Researcher: The target is a bacterial carboxypeptidase regulatory-like domain-containing protein: MKSTSRLFAGALALGIALPAWAGSATDYPLPQAKTENGITYMSGGVGKPEANAMREEARHYPLSMVFSAAKDNEFLAAVRVTIKHPSGKEMLSAVSDGPIMLVKLPAGKYTVAAEAHGKTLHRTVQVPARGDRQLSFHWPQA

The starting design is a 66-residue minibinder: MKLDYIIAKEVTINGKDVWLEFEIYKDEGQIVPAKFISDEPLTEEELKELEKLYKKYEKKYKKLLQ

Backbone model:
């Protein structure tokens, strides 16, 4: 049984009771989808319940991306993502709100640049006409 | 002040999964403990352990700015 998580400020302060409760991935709202230049995307995955909900939602998005660092339990957010068509057209330029980003793209080939920690990682992806594709971006240091 | 990126660290406290976020400001040489998210309520003792973990990882990540 998974608990409902809550966002709390002042983590260094003592004495604050921080309730959370059990729930499934389907009990947590998804982040609000955004649209930029006709491209719909969703960014989030902060905390296990939201990440699980977004992993389920990923099957409805042709492209999903995960941003991680050197340790298995280290992830990155505020990652600058740029997706370009081979023609040079910039499809999306967005800053991630969490370690998971889902993007609706037409089928085709794209290049994806993800920048964090002063390092830009590049991947080429073939987005299918049906189904979905996952990319993992991994930085050797956090 | 420009946020460069966020490190999210998942830890386990007494069997509970907790996400710790650290905001990285490279120009200022600062790391700011931000928010945490727990999938279960934390007891007062577990919150004290959480504070220790924030201090531990804040020190670790400060080395990345050197």
């Amino acid at each position: 049984m998974k608990s409902t998580s809550r966002l709390f400020a002042g983590a260094l302060a003592l004495g604050i009771a921080l309730p959370a409760w059990a729930g499934s991935a389907t009990d947590y709202p998804l982040p609000q989808a955004k649209t930029e230049n006709g491209i719909t995307y969703m960014s989030g995955g902060v905390g296990k319940p939201e990440a699980n909900a977004m992993r389920e939602e990923a099957r409805h998005y042709p492209l999903s991306m995960v941003f991680s660092a050197a340790k298995d339990n280290e992830f990155l957010a505020a990652v600058r993502v740029t997706i370009k068509h081979p023609s040079g057209k910039e499809m999306l330029s967005a800053v991630s709100d969490g370690p998971i980003m889902l993007v609706k793209l037409p089928a085709g080939k794209y290049t994806v640049a993800a920048e964090a920690h002063g390092k830009t990682l590049h991947r080429t992806v073939q987005v299918p006409a049906r189904g979905d594709r996952q990319l993992s971006f991994h930085w050797p240091q956090a | 002040m420009k946020l460069d990126y966020i490190i999210a660290k998942e830890v386990t406290i007494n069997g509970k999964d907790v996400w710790l976020e650290f905001e990285i400001y490279k120009d200022e040489g600062q790391i700011v403990p931000a928010k945490f998210i727990s999938d279960e309520p934390l007891t007062e003792e577990e919150l004290k352990e959480l504070e220790k973990l924030y201090k531990k990882y804040e020190k670790k990540y400060k080395k990345l700015l050197q």

Where does it sit?

Modeller: Every structure and outcome here is predicted, not measured. The binder's first strand pairs with the target's backbone at N73, F75 and A77. Binder Y5 lies against target L76, H117 and A142, the second and third strands meet target V46 to K48, and the helix reaches target E74.

Researcher: What does A to V at position 8 do?

Modeller: It is predicted to strengthen binding greatly and becomes the running best. This first-strand residue keeps its backbone hydrogen bond and side-chain contact with target F75 and adds V46. Valine suits strands and probably fills this hydrophobic patch better.

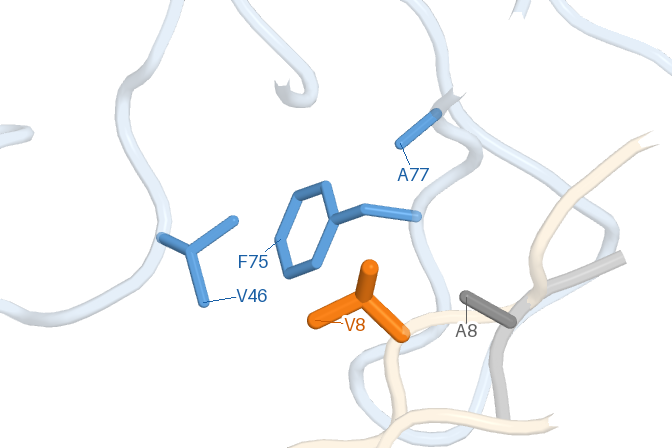
A to V at position 8 with target V46, F75 and A77 (old side chain gray, new orange, target blue). The close-ups each come from a single predicted structure, whose polar contacts are dashed; the description keeps to bonds found in a majority of the models.

Researcher: And A to S at position 34, F to Y at 36 and I to V at 37?

Modeller: The candidate comes out ahead in the prediction, and all three third-strand mutations stay. Contacts hardly change, with position 37 still against target V46, so the gain is unexplained.

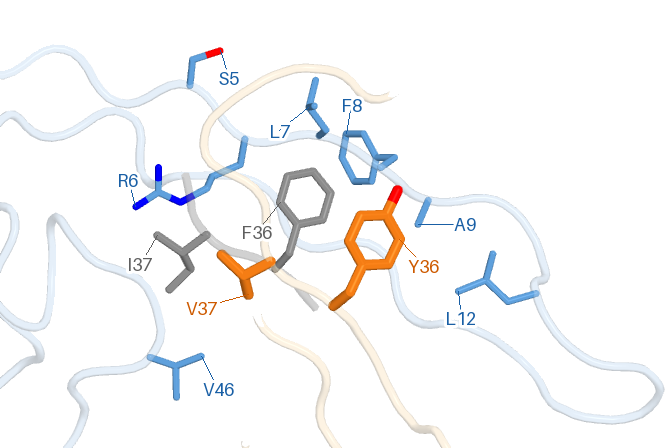
Binder Y36 and V37 substitutions with target F8, L12 and V46.

Researcher: K to S at position 9, with L to W at 50?

Modeller: That is expected to reduce affinity sharply. Serine loses target E74 and only grazes N73, while the helix tryptophan trades target L12 for I16 and P19. The binder moves, and its Y5 and I7 leave target A142.

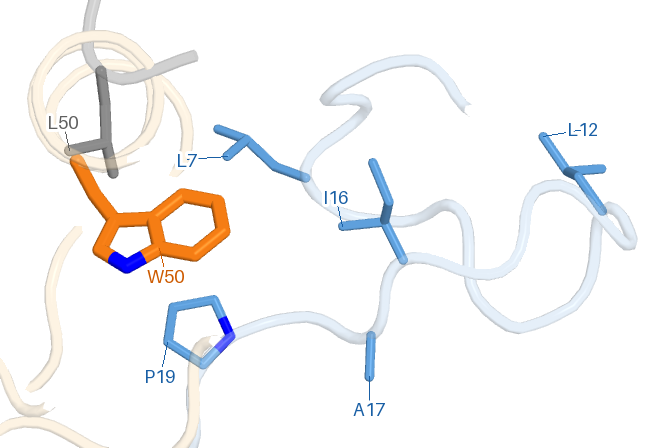
L to W at position 50 with target L12, I16 and P19.

Researcher: L to F at position 3, I to M at 6 and E to D at 51?

Modeller: This is far inferior by the score. The old residues met target R80, A77 and A78, and L12, respectively. The candidate cannot be placed reliably, so its contacts are unknown.

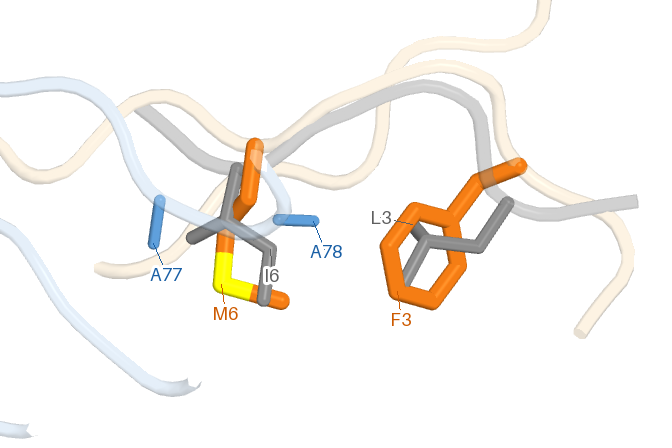
Binder M6 and F3 substitutions with target A77 and A78.

Researcher: E to G at position 23 alone?

Modeller: It is predicted to weaken binding. Neither residue engages the target consistently, though the binder's helix loses target L12. Glycine may loosen the second strand.

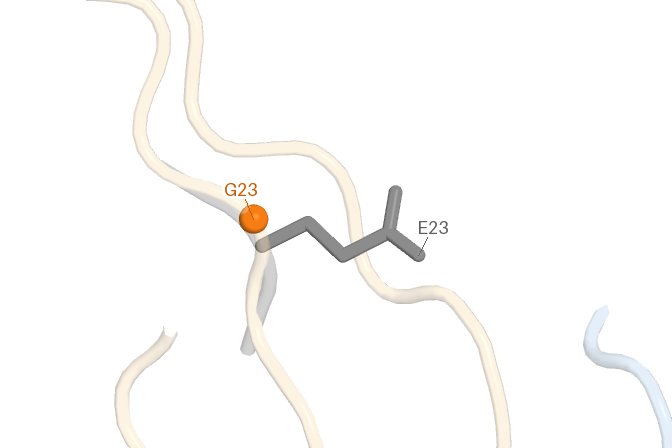
E to G at position 23, with no target residue nearby.

Researcher: W to L at position 19 and P to V at 33?

Modeller: The pair falls far behind in the prediction. In the second strand, position 19 exchanges target K48 for V46, while position 33 moves from target I16 to L12 as the binder resettles. Either could be responsible.

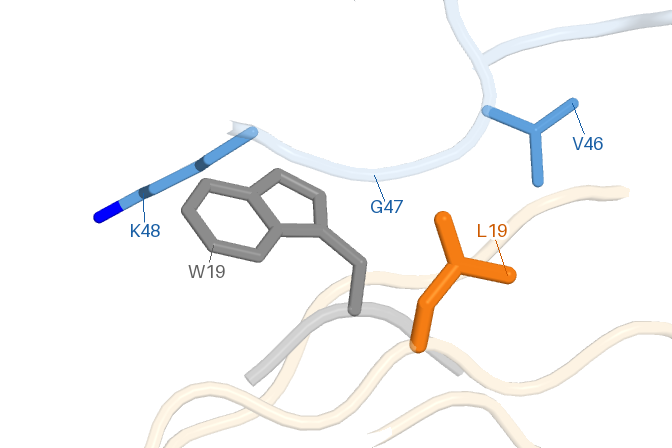
W to L at position 19 with target V46, G47 and K48.

Researcher: L to M at position 42?

Modeller: Predicted binding is essentially unchanged, so the running best stands. The binder shifts, but this loop position stays off the interface.

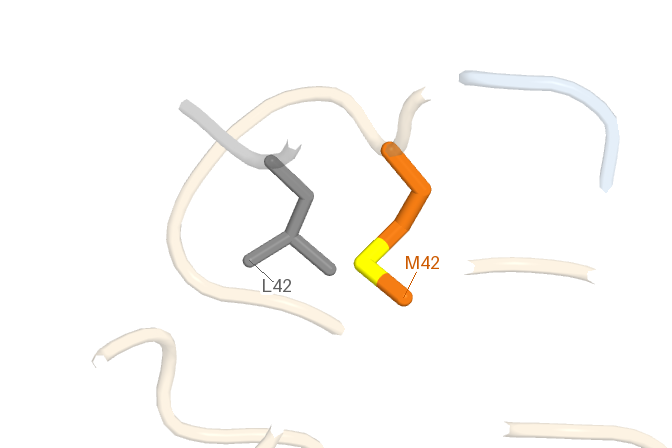
L to M at position 42, with no target residue nearby.

Researcher: W to T at position 19 and E to K at 44?

Modeller: Together they are expected to enhance affinity, and both carry forward. Threonine keeps target G47 and releases K48, while binder V8, E10 and D17 gain contact with target P99, F75 and K48, respectively. Binder K44 has no lasting contact. Smaller size alone is a doubtful explanation, given the leucine candidate.

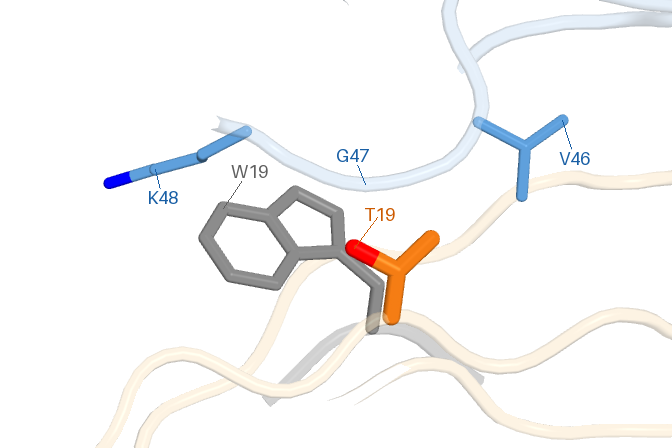
W to T at position 19 with target V46, G47 and K48.

Researcher: E to Y at positions 10 and 21, plus Y to R at 61?

Modeller: This is expected to be a much weaker binder. Binder Y21 stays on target V46 and R61 forms a salt bridge with target E74, but position 10 gives up its backbone bonds to target N73 and reaches G45. The lost strand pairing may be costly.

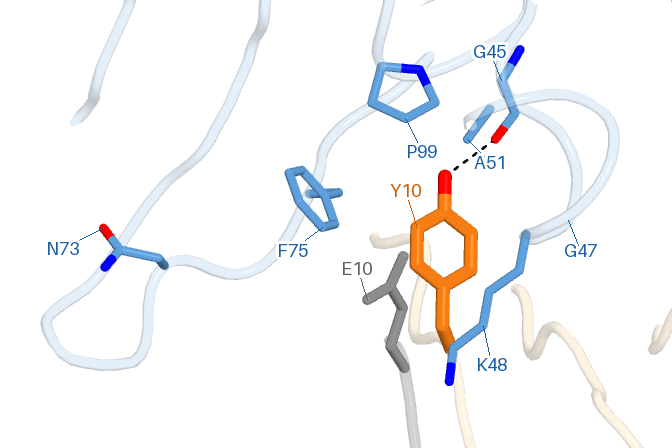
E to Y at position 10 with target G45, N73 and F75.

Researcher: V to L at position 8, S to D at 38 and D to L at 39?

Modeller: They come out behind in the prediction. Binder L8 adds target V46, D38 remains uninvolved, and L39 retains target P49. The binder moves, however, and its T19 and E21 lose target G47 and V46.

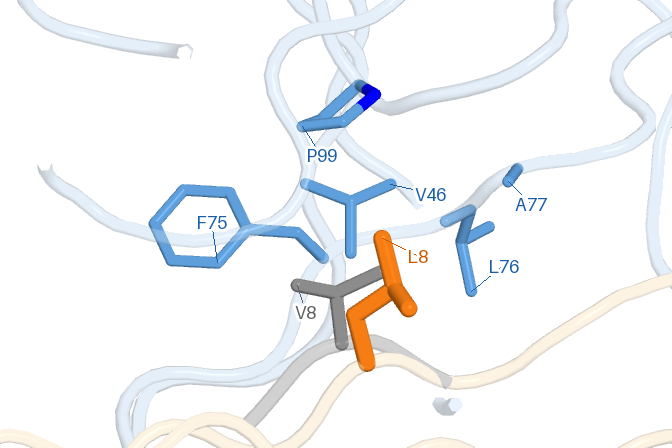
V to L at position 8 with target V46, F75 and P99.

Researcher: D to S at position 17, E to T at 21, L to K at 50 and E to R at 58?

Modeller: This candidate is superior by the score and becomes the running best. Serine touches target K48 without the former salt bridge, threonine eases off target V46, and both helix positions remain outside the interface. In the adjusted placement, binder V37 and Y61 gain target V46 and A142. No single mutation can take the credit.

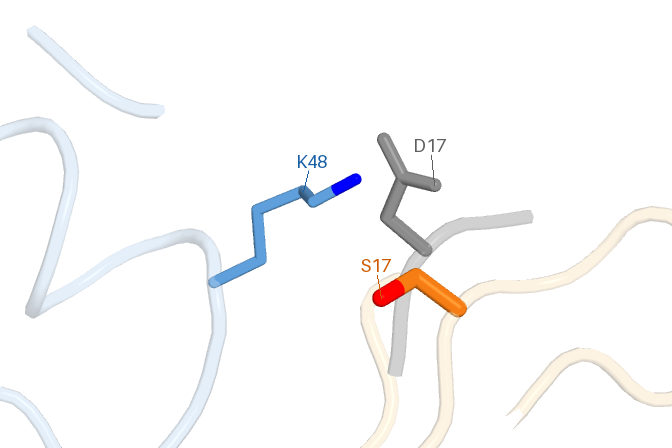
D to S at position 17 with target K48.

Researcher: V to L at position 8, now with Y to P at 36?

Modeller: The combination is expected to reduce affinity. Leucine again adds target V46 while binder T19 loses target G47, suggesting crowding. Position 36 has no stable contact either way, but proline could disturb its strand.

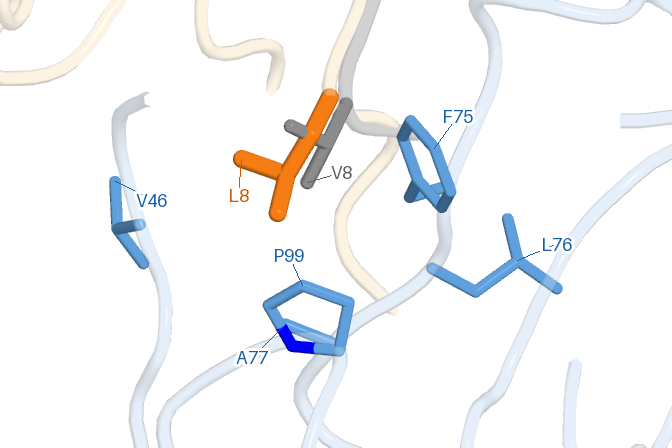
V to L at position 8 with target V46, F75 and P99.

Researcher: K to S at position 26, V to F at 37, S to I at 38 and P to L at 41?

Modeller: These are predicted to weaken binding. Phenylalanine adds target P49, and the other three make no lasting contact. The binder repositions, costing its K9 and E10 hydrogen bonds to target N73.

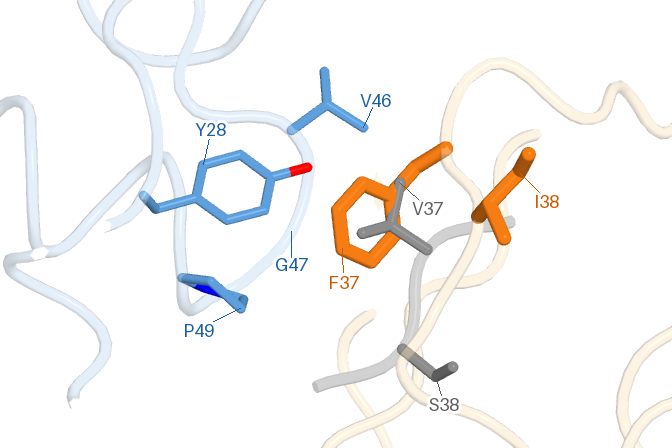
Binder F37 and I38 substitutions, old binder overlaid on the new pose, with target V46, G47 and P49.

Researcher: Y to F at position 5 and I to Y at 6?

Modeller: That lands far behind in the prediction. Without its hydroxyl, position 5 loses hydrogen bonds to target H117 and A142. Binder Y6 gains one to target D97's backbone, but binder I7 and Y61 also leave target A142.

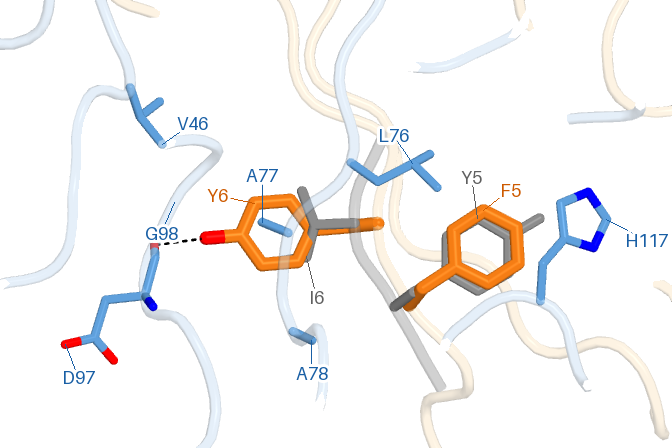
Binder F5 and Y6 substitutions with target L76, A77, D97 and H117.

Researcher: Y to W at position 5 and E to R at 40?

Modeller: They are about level by the score and are not kept. Tryptophan retains only target H117, without hydrogen bonds, and loop position 40 loses a glancing contact with target F8. The tyrosine's hydrogen bonds may therefore be dispensable.

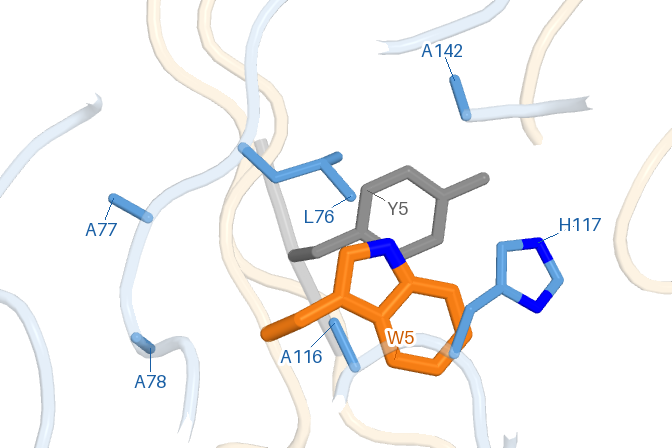
Y to W at position 5 with target L76, H117 and A142.

Researcher: I to L at position 7 and S to N at 38?

Modeller: A weaker binder is expected. Asparagine gains hydrogen bonds to target Y28 and V46, but position 7 loses target A142, as does binder Y5's hydrogen bond. Leucine may fit the strand less well than isoleucine.

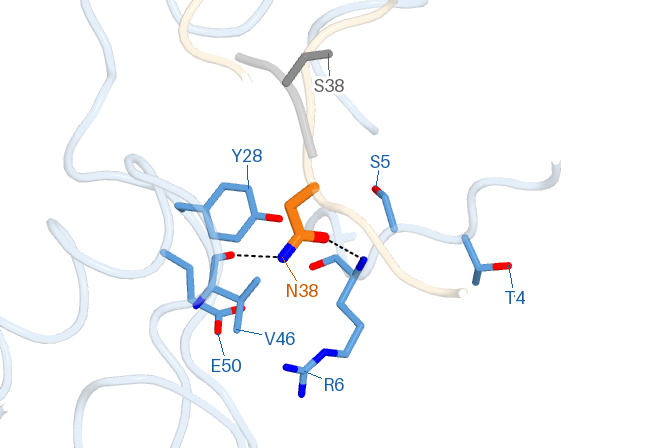
S to N at position 38, old binder overlaid on the new pose, with target Y28 and V46.

Researcher: V to N at position 8, G to K at 29 and L to E at 64?

Modeller: The candidate is inferior by the score. Contacts at positions 29 and 64 are unchanged. Asparagine trades target P99 for V46, and hydrogen bonds to target N73 are lost. A polar amide probably suits that hydrophobic patch poorly.

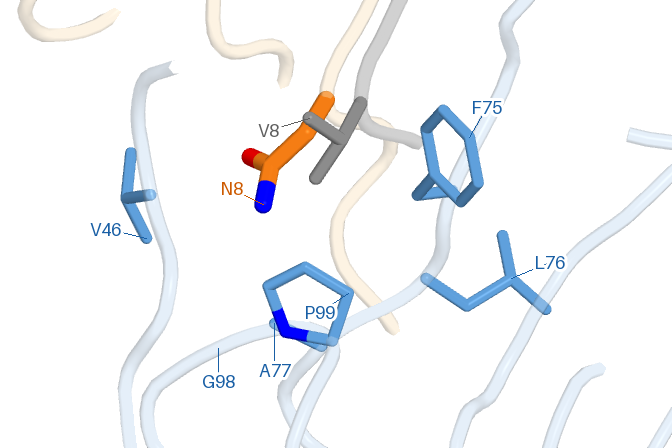
V to N at position 8 with target V46, F75 and P99.

Researcher: D to T at position 4, T to I at 21, I to F at 24 and S to A at 34?

Modeller: They are predicted to weaken binding greatly. Binder T4 skims target A78 and H117, and binder I21 settles against target V46, but binder Y5 and I7 lose target A142. Positions 24 and 34 lie off the interface, so any effect there is presumably indirect.

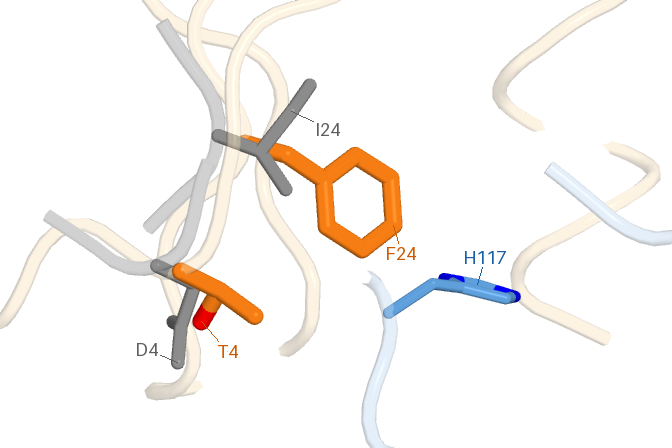
Binder T4 and F24 substitutions with target H117.

Researcher: I to A at position 6, K to G at 9, E to F at 40 and L to M at 47?

Modeller: This is expected to reduce affinity. Alanine keeps the backbone bond to target A77 but loses A78. Glycine gives up the hydrogen bond to target N73 and the salt bridge with E74. Binder F40 and M47 add no stable contact.

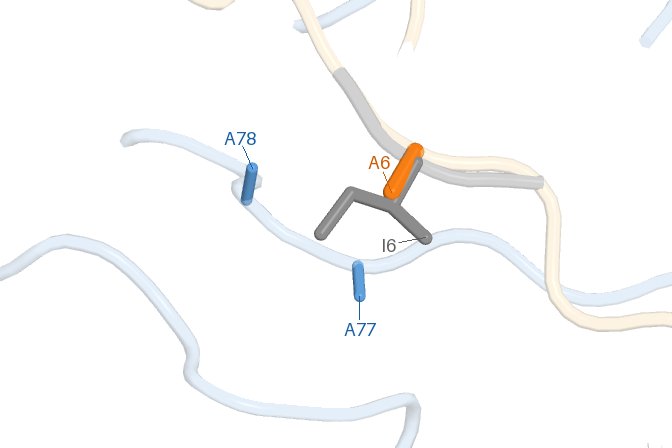
I to A at position 6 with target A77 and A78.

Researcher: Which design is best overall?

Modeller: The one carrying V8, S17, T19, T21, S34, Y36, V37, K44, K50 and R58, which comes out far ahead of the start in the prediction, with a confidently modelled interface: MKLDYIIVKEVTINGKSVTLTFEIYKDEGQIVPSKYVSDEPLTKEELKEKEKLYKKYRKKYKKLLQ

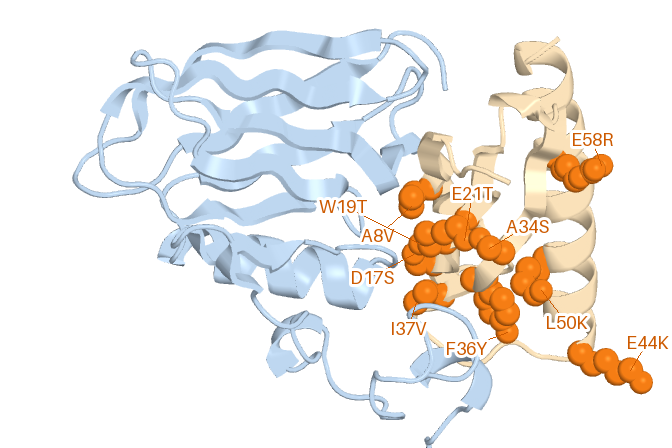
The final complex, target pale blue and binder pale orange, with changed side chains as orange spheres.

Researcher: What does this target want from a binder?

Modeller: The predictions favor a first strand whose positions 6, 8 and 10 pair with the backbone of target A77, F75 and N73. The clearest preference is valine at position 8, compact and hydrophobic against target F75 and P99. Around it, they favor an aromatic at 5 against target H117, isoleucines at 6 and 7, lysine at 9 for target N73 and E74, and glutamate at 10. The modest side chains of binder S17, T19 and V37 cover target V46 to K48, while binder Y61 reaches target E74 and A142.

They disfavor glycine at 23 and, less certainly because the mutations came in groups, leucine or asparagine at 8, trimming position 9, and changes that pull the first strand from target N73 or A142.